Mutating a minibinder against a staphylococcal GA-like domain

The target is a GA-like domain-containing protein from Staphylococcus.

Target sequence: NGVLDTEQLSEATQAVTNAEQAKTAVDTKLAEVTSDGLVTPDEKSEVDALIQALESAKQTAKEKLNSVPSGTIGKD

Starting binder sequence: SAAAAAAAGSGNIYDLLKIAVEIILDAIDLIFKLIDIIEKSGFKKEAKKLKKKAKKTKKEADEILDEINN

All structures and binding outcomes described here are computed predictions, not measurements.

Problem: What does Ala20→Gly + Ile28→Ala, in the binder's second helix, do to binding?

Solution: Predicted affinity is lower, so the starting design remains the parent sequence. Ala20 rests against target Ala15 and Val16, whereas glycine only grazes Val16 and Ala19. Position 28 is marginal to the interface either way. Losing the Ala20 methyl group is a plausible cause, though the mutations are not tested separately.

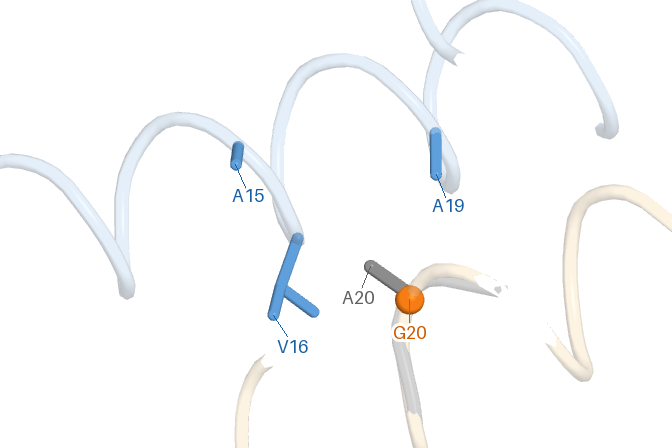
Ala20→Gly, with the old side chain in gray, the new one in orange, and target Ala15, Val16 and Ala19 in blue. Dashes in these pictures mark polar contacts in a single prediction; the text follows the consensus of the predictions, so the two can differ.

Problem: How does Glu60→Leu, in the binder's third helix, fare?

Solution: Predicted affinity is much lower, and the mutation is dropped. Glu60 lies against target Lys58 and forms a salt bridge with it. The variant cannot be placed reliably on the target, but leucine has no charge to offer lysine, which likely contributes.

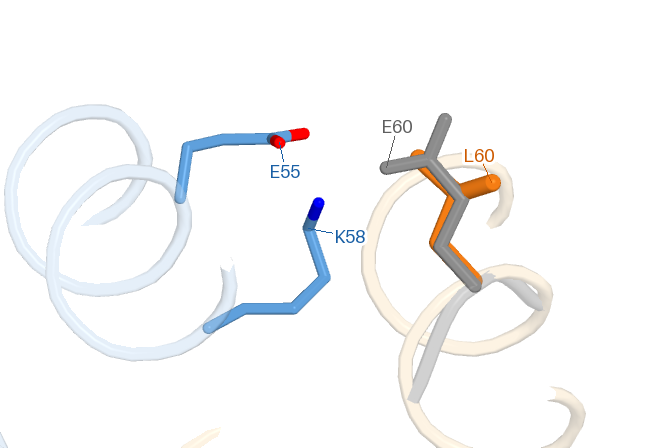
Glu60→Leu beside target Glu55 and Lys58.

Problem: What happens with Ile31→Met, midway along the second helix?

Solution: The variant has lower predicted affinity and is set aside. Ile31 fits a hydrophobic patch of target Val26, Leu50, Ile51 and Leu54. Methionine trades Leu54 for Val47, while binder Leu30 shifts from target Val26 to Lys23. The patch may suit a compact, branched side chain better than a long, flexible one.

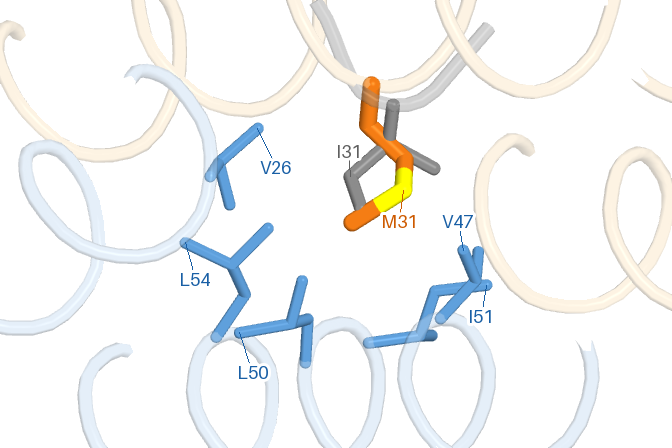
Ile31→Met among target Val26, Val47, Leu50, Ile51 and Leu54.

Problem: What about Ala8→Gln + Ile28→Arg, in the first and second helices?

Solution: Predicted affinity is much lower, and the parent sequence stays. Ala8 only brushes target Leu9 and Thr13, as Ile28 does target Leu54. The variant has no dependable bound structure, and such faint contacts do not explain the loss.

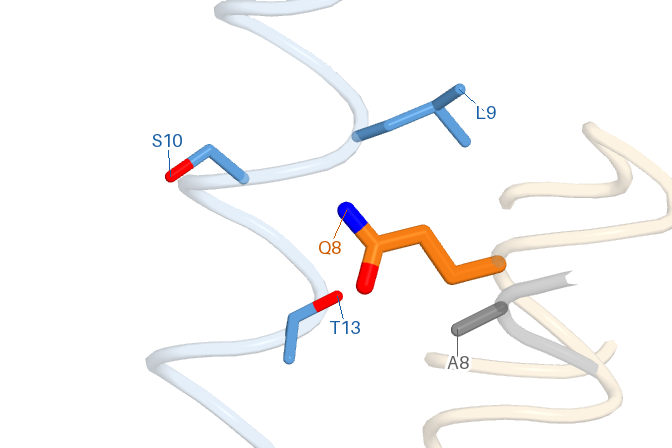
Ala8→Gln near target Leu9, Ser10 and Thr13.

Problem: How does Leu17→Phe + Glu46→Gln, in the second and third helices, compare?

Solution: It comes out lower in predicted affinity and is not kept. Leu17 nestles among target Ala12, Ala61, Lys64 and Leu65, and Glu46 touches target Lys44. The new binding geometry is uncertain, so crowding by the ring and loss of a negative charge near lysine are only possibilities.

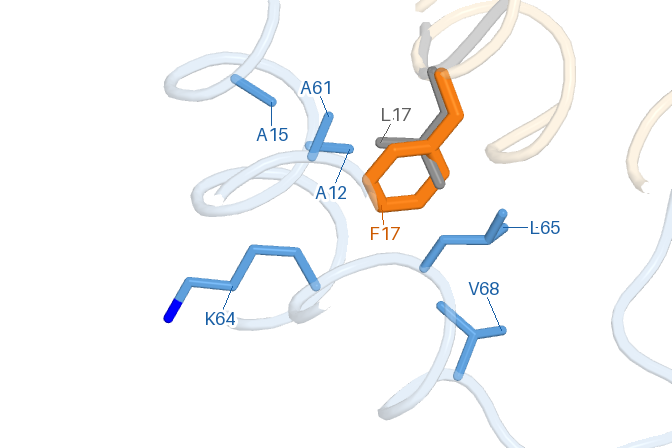
Leu17→Phe with target Ala12, Ala61, Lys64 and Leu65.

Problem: What is the effect of Ile24→Lys, in the second helix?

Solution: Predicted affinity is far lower, so isoleucine stays. Ile24 contacts target Ala19, Ala57 and Lys58. No convincing complex emerges for the variant, probably because it brings a positive charge to a largely nonpolar spot beside another lysine.

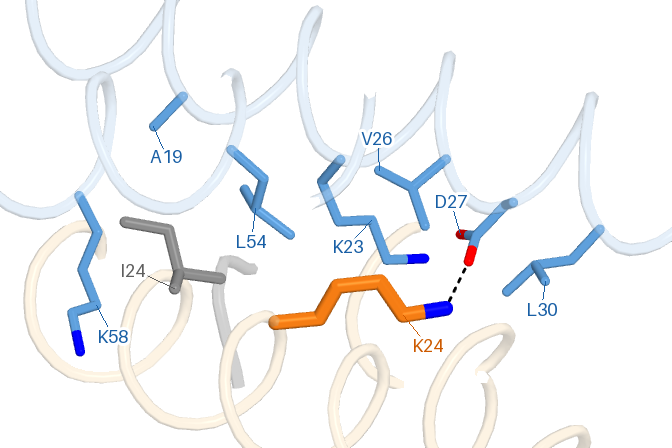
Ile24→Lys with target Ala19, Lys23, Leu54 and Lys58.

Problem: Does Ile13→Met + Ile24→Leu, both in the second helix, change the prediction?

Solution: Predicted affinity is lower, and neither mutation is kept. Ile13 touches target Gln8 and Ala12, while methionine retains only Gln8. Leu24 has the same partners as Ile24. Either the missing Ala12 contact or the altered branching at position 24 could be responsible.

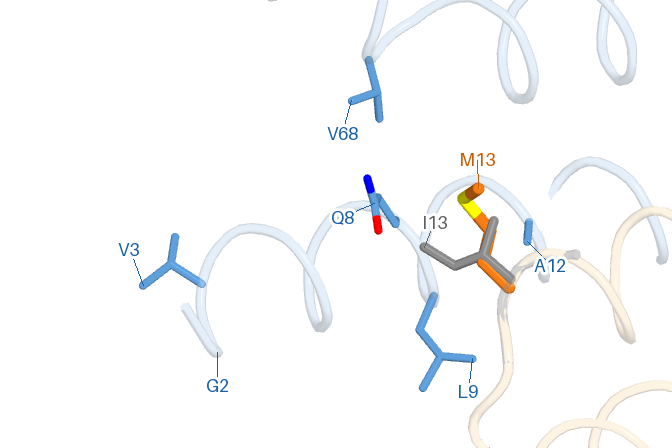
Ile13→Met near target Gln8, Leu9 and Ala12.

Problem: What comes of Ile13→Pro + Ile23→Thr, in the same helix?

Solution: Predicted affinity is higher, and this variant becomes the parent sequence. Pro13 meets target Leu9 instead of Gln8 and Ala12, while Thr23 keeps isoleucine's contacts with target Ala19, Glu20 and Lys23. Proline is often tolerated at the start of a helix, and threonine may suit its charged neighbors. Yet the contacts do not clearly explain the gain: among other losses, binder Ser1 gives up a backbone hydrogen bond to target Glu20, and binder Glu60 ends up near the like-charged target Glu55.

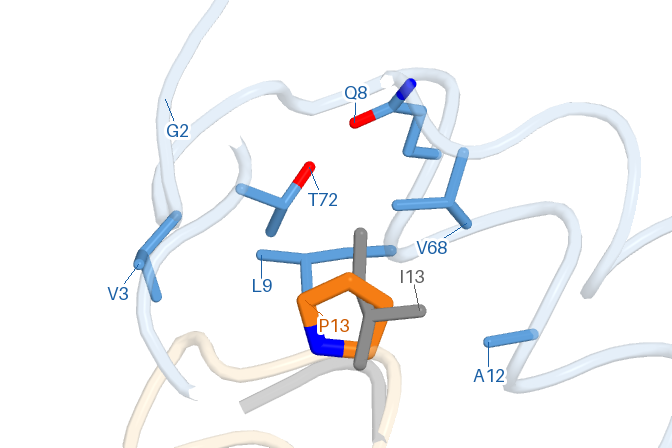
Ile13→Pro near target Gln8, Leu9 and Ala12.

Problem: How does Phe43→Gln + Glu67→Asp, in the loop after the second helix and late in the third, fare?

Solution: Predicted affinity is much lower, leaving the parent sequence in place. Phe43 leans on target Val39, but glutamine only skims Val39, Thr40 and Lys44. Glu67 reaches target Leu65, while the shorter aspartate finds no steady partner. Both sites lose packing, and either could matter.

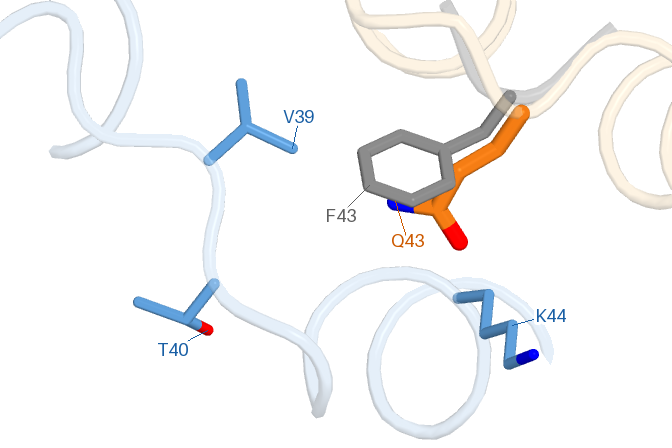
Phe43→Gln beside target Val39, Thr40 and Lys44.

Problem: What does Phe43→Tyr + Glu67→Phe do at those positions?

Solution: This pair also gives much lower predicted affinity and is discarded. Tyr43 still meets target Val39, and Phe67 keeps target Leu65 while adding Lys75, so lost contacts are not the explanation. Removing the acid at position 67 may be costly, but this variant does not isolate it.

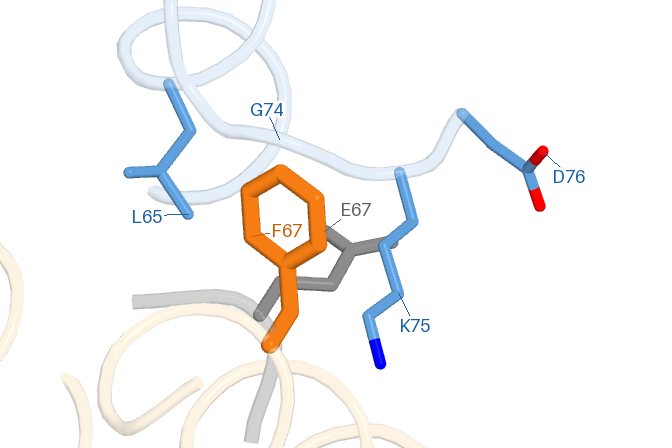
Glu67→Phe with target Leu65, Gly74, Lys75 and Asp76.

Problem: What happens with Glu67→Arg alone?

Solution: Predicted affinity is much lower, so glutamate stays. Arginine preserves the contact with target Leu65 and even adds a hydrogen bond to Asn66, leaving the drop unexplained by contacts. Together with the aspartate and phenylalanine variants, this suggests that both the length and the charge of glutamate matter.

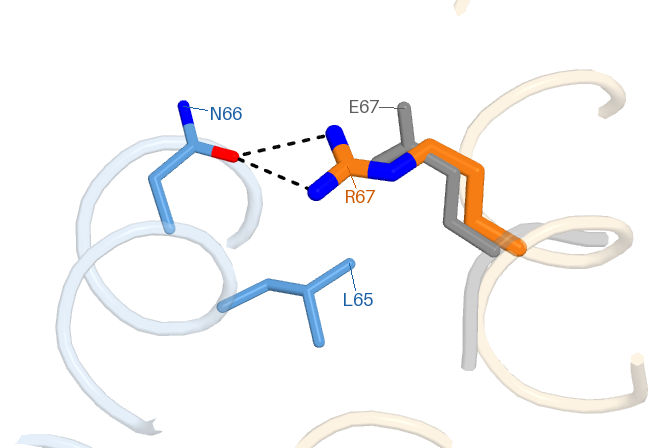
Glu67→Arg beside target Leu65 and Asn66.

Problem: How does Glu60→Leu + Glu67→Gln, both in the third helix, compare?

Solution: The variant is far lower in predicted affinity and is dropped. In the parent sequence, Glu60 pairs with target Lys58 and Glu67 touches target Leu65; the variant has no reliable placement. Leucine at position 60 was already damaging alone, so the role of Gln67 is unknown. The salt bridge seems to outweigh any repulsion from target Glu55.

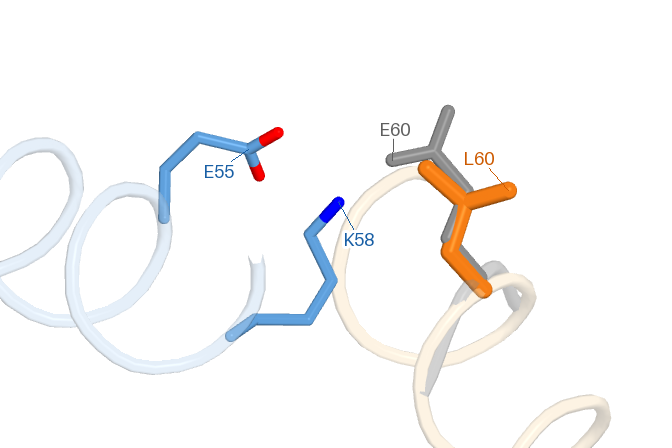
Glu60→Leu with target Glu55 and Lys58.

Problem: What is the effect of Ala27→Gly + Phe43→Tyr, in the second helix and the following loop?

Solution: Predicted affinity is higher, and both mutations enter the parent sequence. Ala27 presses against target Lys23 and Leu54, which glycine only brushes, and Tyr43 maintains the contact with target Val39. Meanwhile, binder Leu30 gains target Lys23 and Asp27, and binder Thr57 regains packing against target Glu55. Removing a methyl group may let the helices settle closer, although neither mutation can be credited alone.

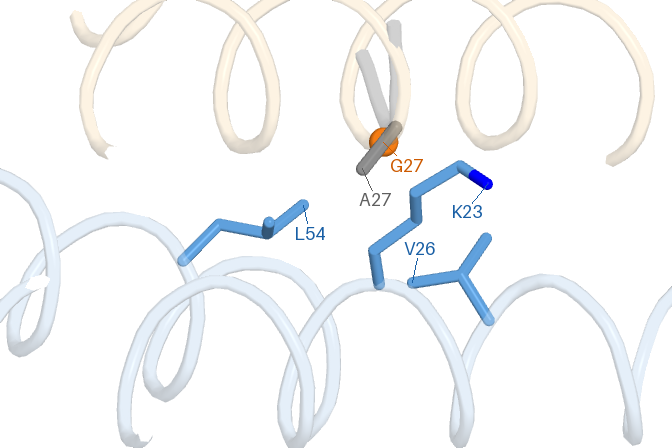
Ala27→Gly facing target Lys23, Val26 and Leu54.

Problem: What does Leu50→Met, in the binder's third helix, do?

Solution: It gives higher predicted affinity and is carried forward. Leucine touches target Lys44, Val47, Asp48 and Ile51, and methionine keeps all but Asp48. Elsewhere, binder Thr57 gains target Lys58, binder Leu16 takes over target Leu9 from Pro13, and binder Leu30 loses target Val26. Methionine's flexibility may allow a better overall fit, but no single contact accounts for the gain.

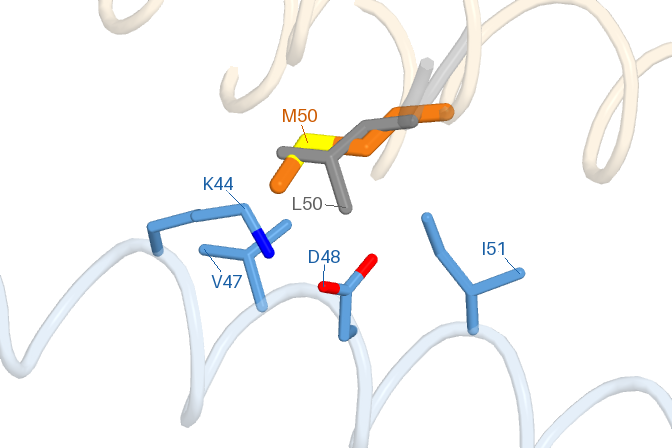
Leu50→Met among target Lys44, Val47, Asp48 and Ile51.

Problem: How does Tyr14→Phe + Tyr43→Phe, early in the second helix and in the loop, fare?

Solution: Predicted affinity is lower, and both tyrosines stay. Tyr14 lies against target Leu65, Val68, Thr72, Ile73 and Lys75, whereas phenylalanine loses Ile73 and Lys75. Position 43 meets target Val39 with either ring. The contacts point to the Tyr14 hydroxyl, without ruling out a role for that of Tyr43.

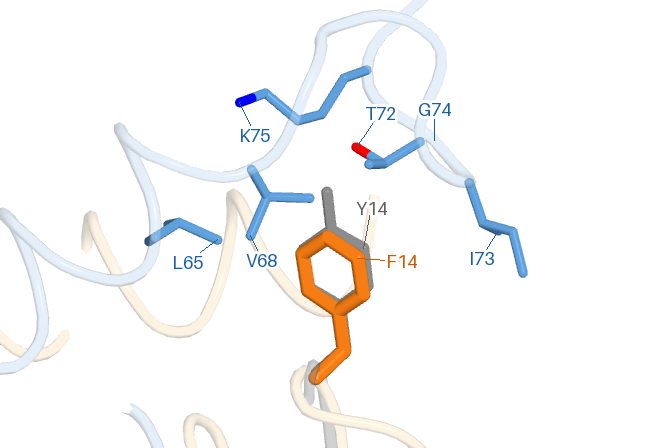
Tyr14→Phe with target Leu65, Val68, Thr72, Ile73 and Lys75.

Problem: What about Tyr14→Phe + Ile37→Leu, at opposite ends of the second helix?

Solution: Again predicted affinity is lower, and the parent sequence is unchanged. Phe14 retains target Ile73 this time but still loses Lys75, while Leu37 touches target Val33 just as isoleucine does. The shared loss suggests that tyrosine's reach toward Lys75 is useful, though Tyr14→Phe is not isolated in either variant.

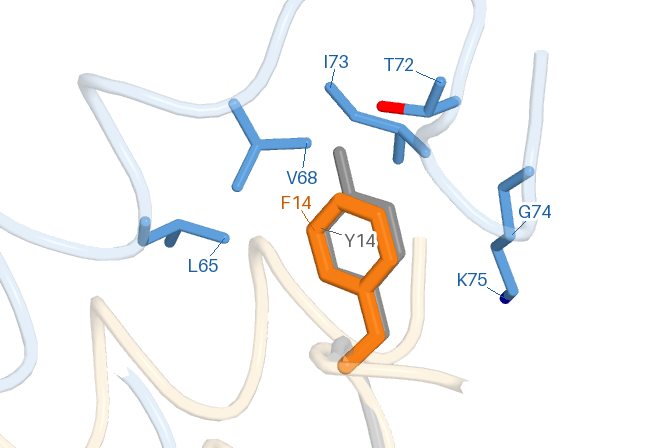
Tyr14→Phe beside target Leu65, Val68 and the stretch from Thr72 to Lys75.

Problem: What comes of Gly27→Leu + Ile28→Leu, neighbors in the second helix?

Solution: Predicted affinity is much lower, and the pair is rejected. Gly27 makes only glancing contact with target Lys23, Val26 and Leu54, and Ile28 with Leu54. The variant's position on the target is unresolved, but a leucine at 27 may be too bulky for the space between the helices.

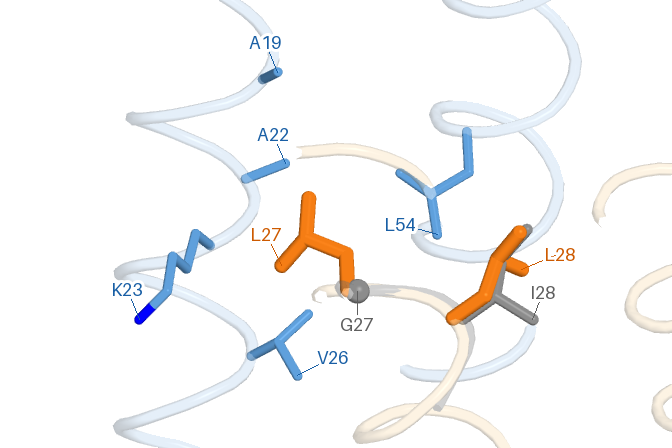
Gly27→Leu + Ile28→Leu facing target Ala19, Ala22, Lys23, Val26 and Leu54.

Problem: How does Ile38→Val, late in the second helix, compare?

Solution: Predicted affinity is about the same, and the parent sequence is retained. Valine keeps isoleucine's contact with target Val47 and adds Val39. Binder Ile35 also gains target Ile51, and binder Ile37 gains target Leu38 and Val39. This corner appears to accommodate a smaller side chain, with no net benefit from the added contacts.

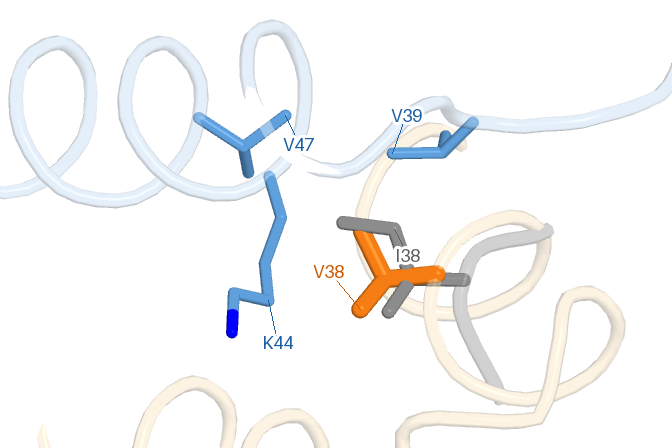
Ile38→Val near target Val39, Lys44 and Val47.

The best design carries Ile13→Pro + Ile23→Thr + Ala27→Gly + Phe43→Tyr + Leu50→Met. Its predicted affinity is much higher than that of the starting design, and its interface is modelled with confidence.

Final binder sequence: SAAAAAAAGSGNPYDLLKIAVETILDGIDLIFKLIDIIEKSGYKKEAKKMKKKAKKTKKEADEILDEINN

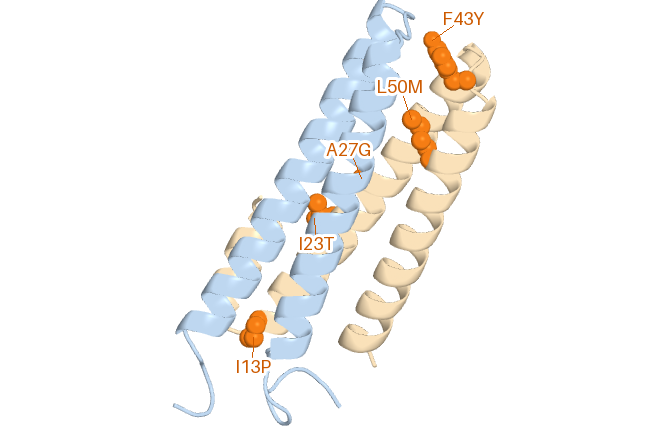
The final complex, with the target in pale blue, the binder in pale orange, and side chains that differ from the start as orange spheres.

The predictions favor a binder that lays a closely fitted hydrophobic stripe along the target's helices. Binder Leu17, Ala20, Ile24 and Ile31 carry much of it, and every variant that alters them has lower predicted affinity. Binder Leu30 and Leu34 extend the stripe but are untested. Position 27 appears to need a very small residue, methionine is preferred to leucine at 50, and either isoleucine or valine serves at 38.

Around that stripe, the predictions favor tyrosine at binder position 14, reaching toward target Lys75, and an aromatic ring at 43 against target Val39. Binder Pro13 and Thr23 are favored as a pair. Glutamate is preferred at 60, where it pairs with target Lys58, and at 67, beside target Leu65. The changes to avoid, by these predictions, are replacing either glutamate, putting lysine at 24 and, less certainly, adding bulk at 17 or 27.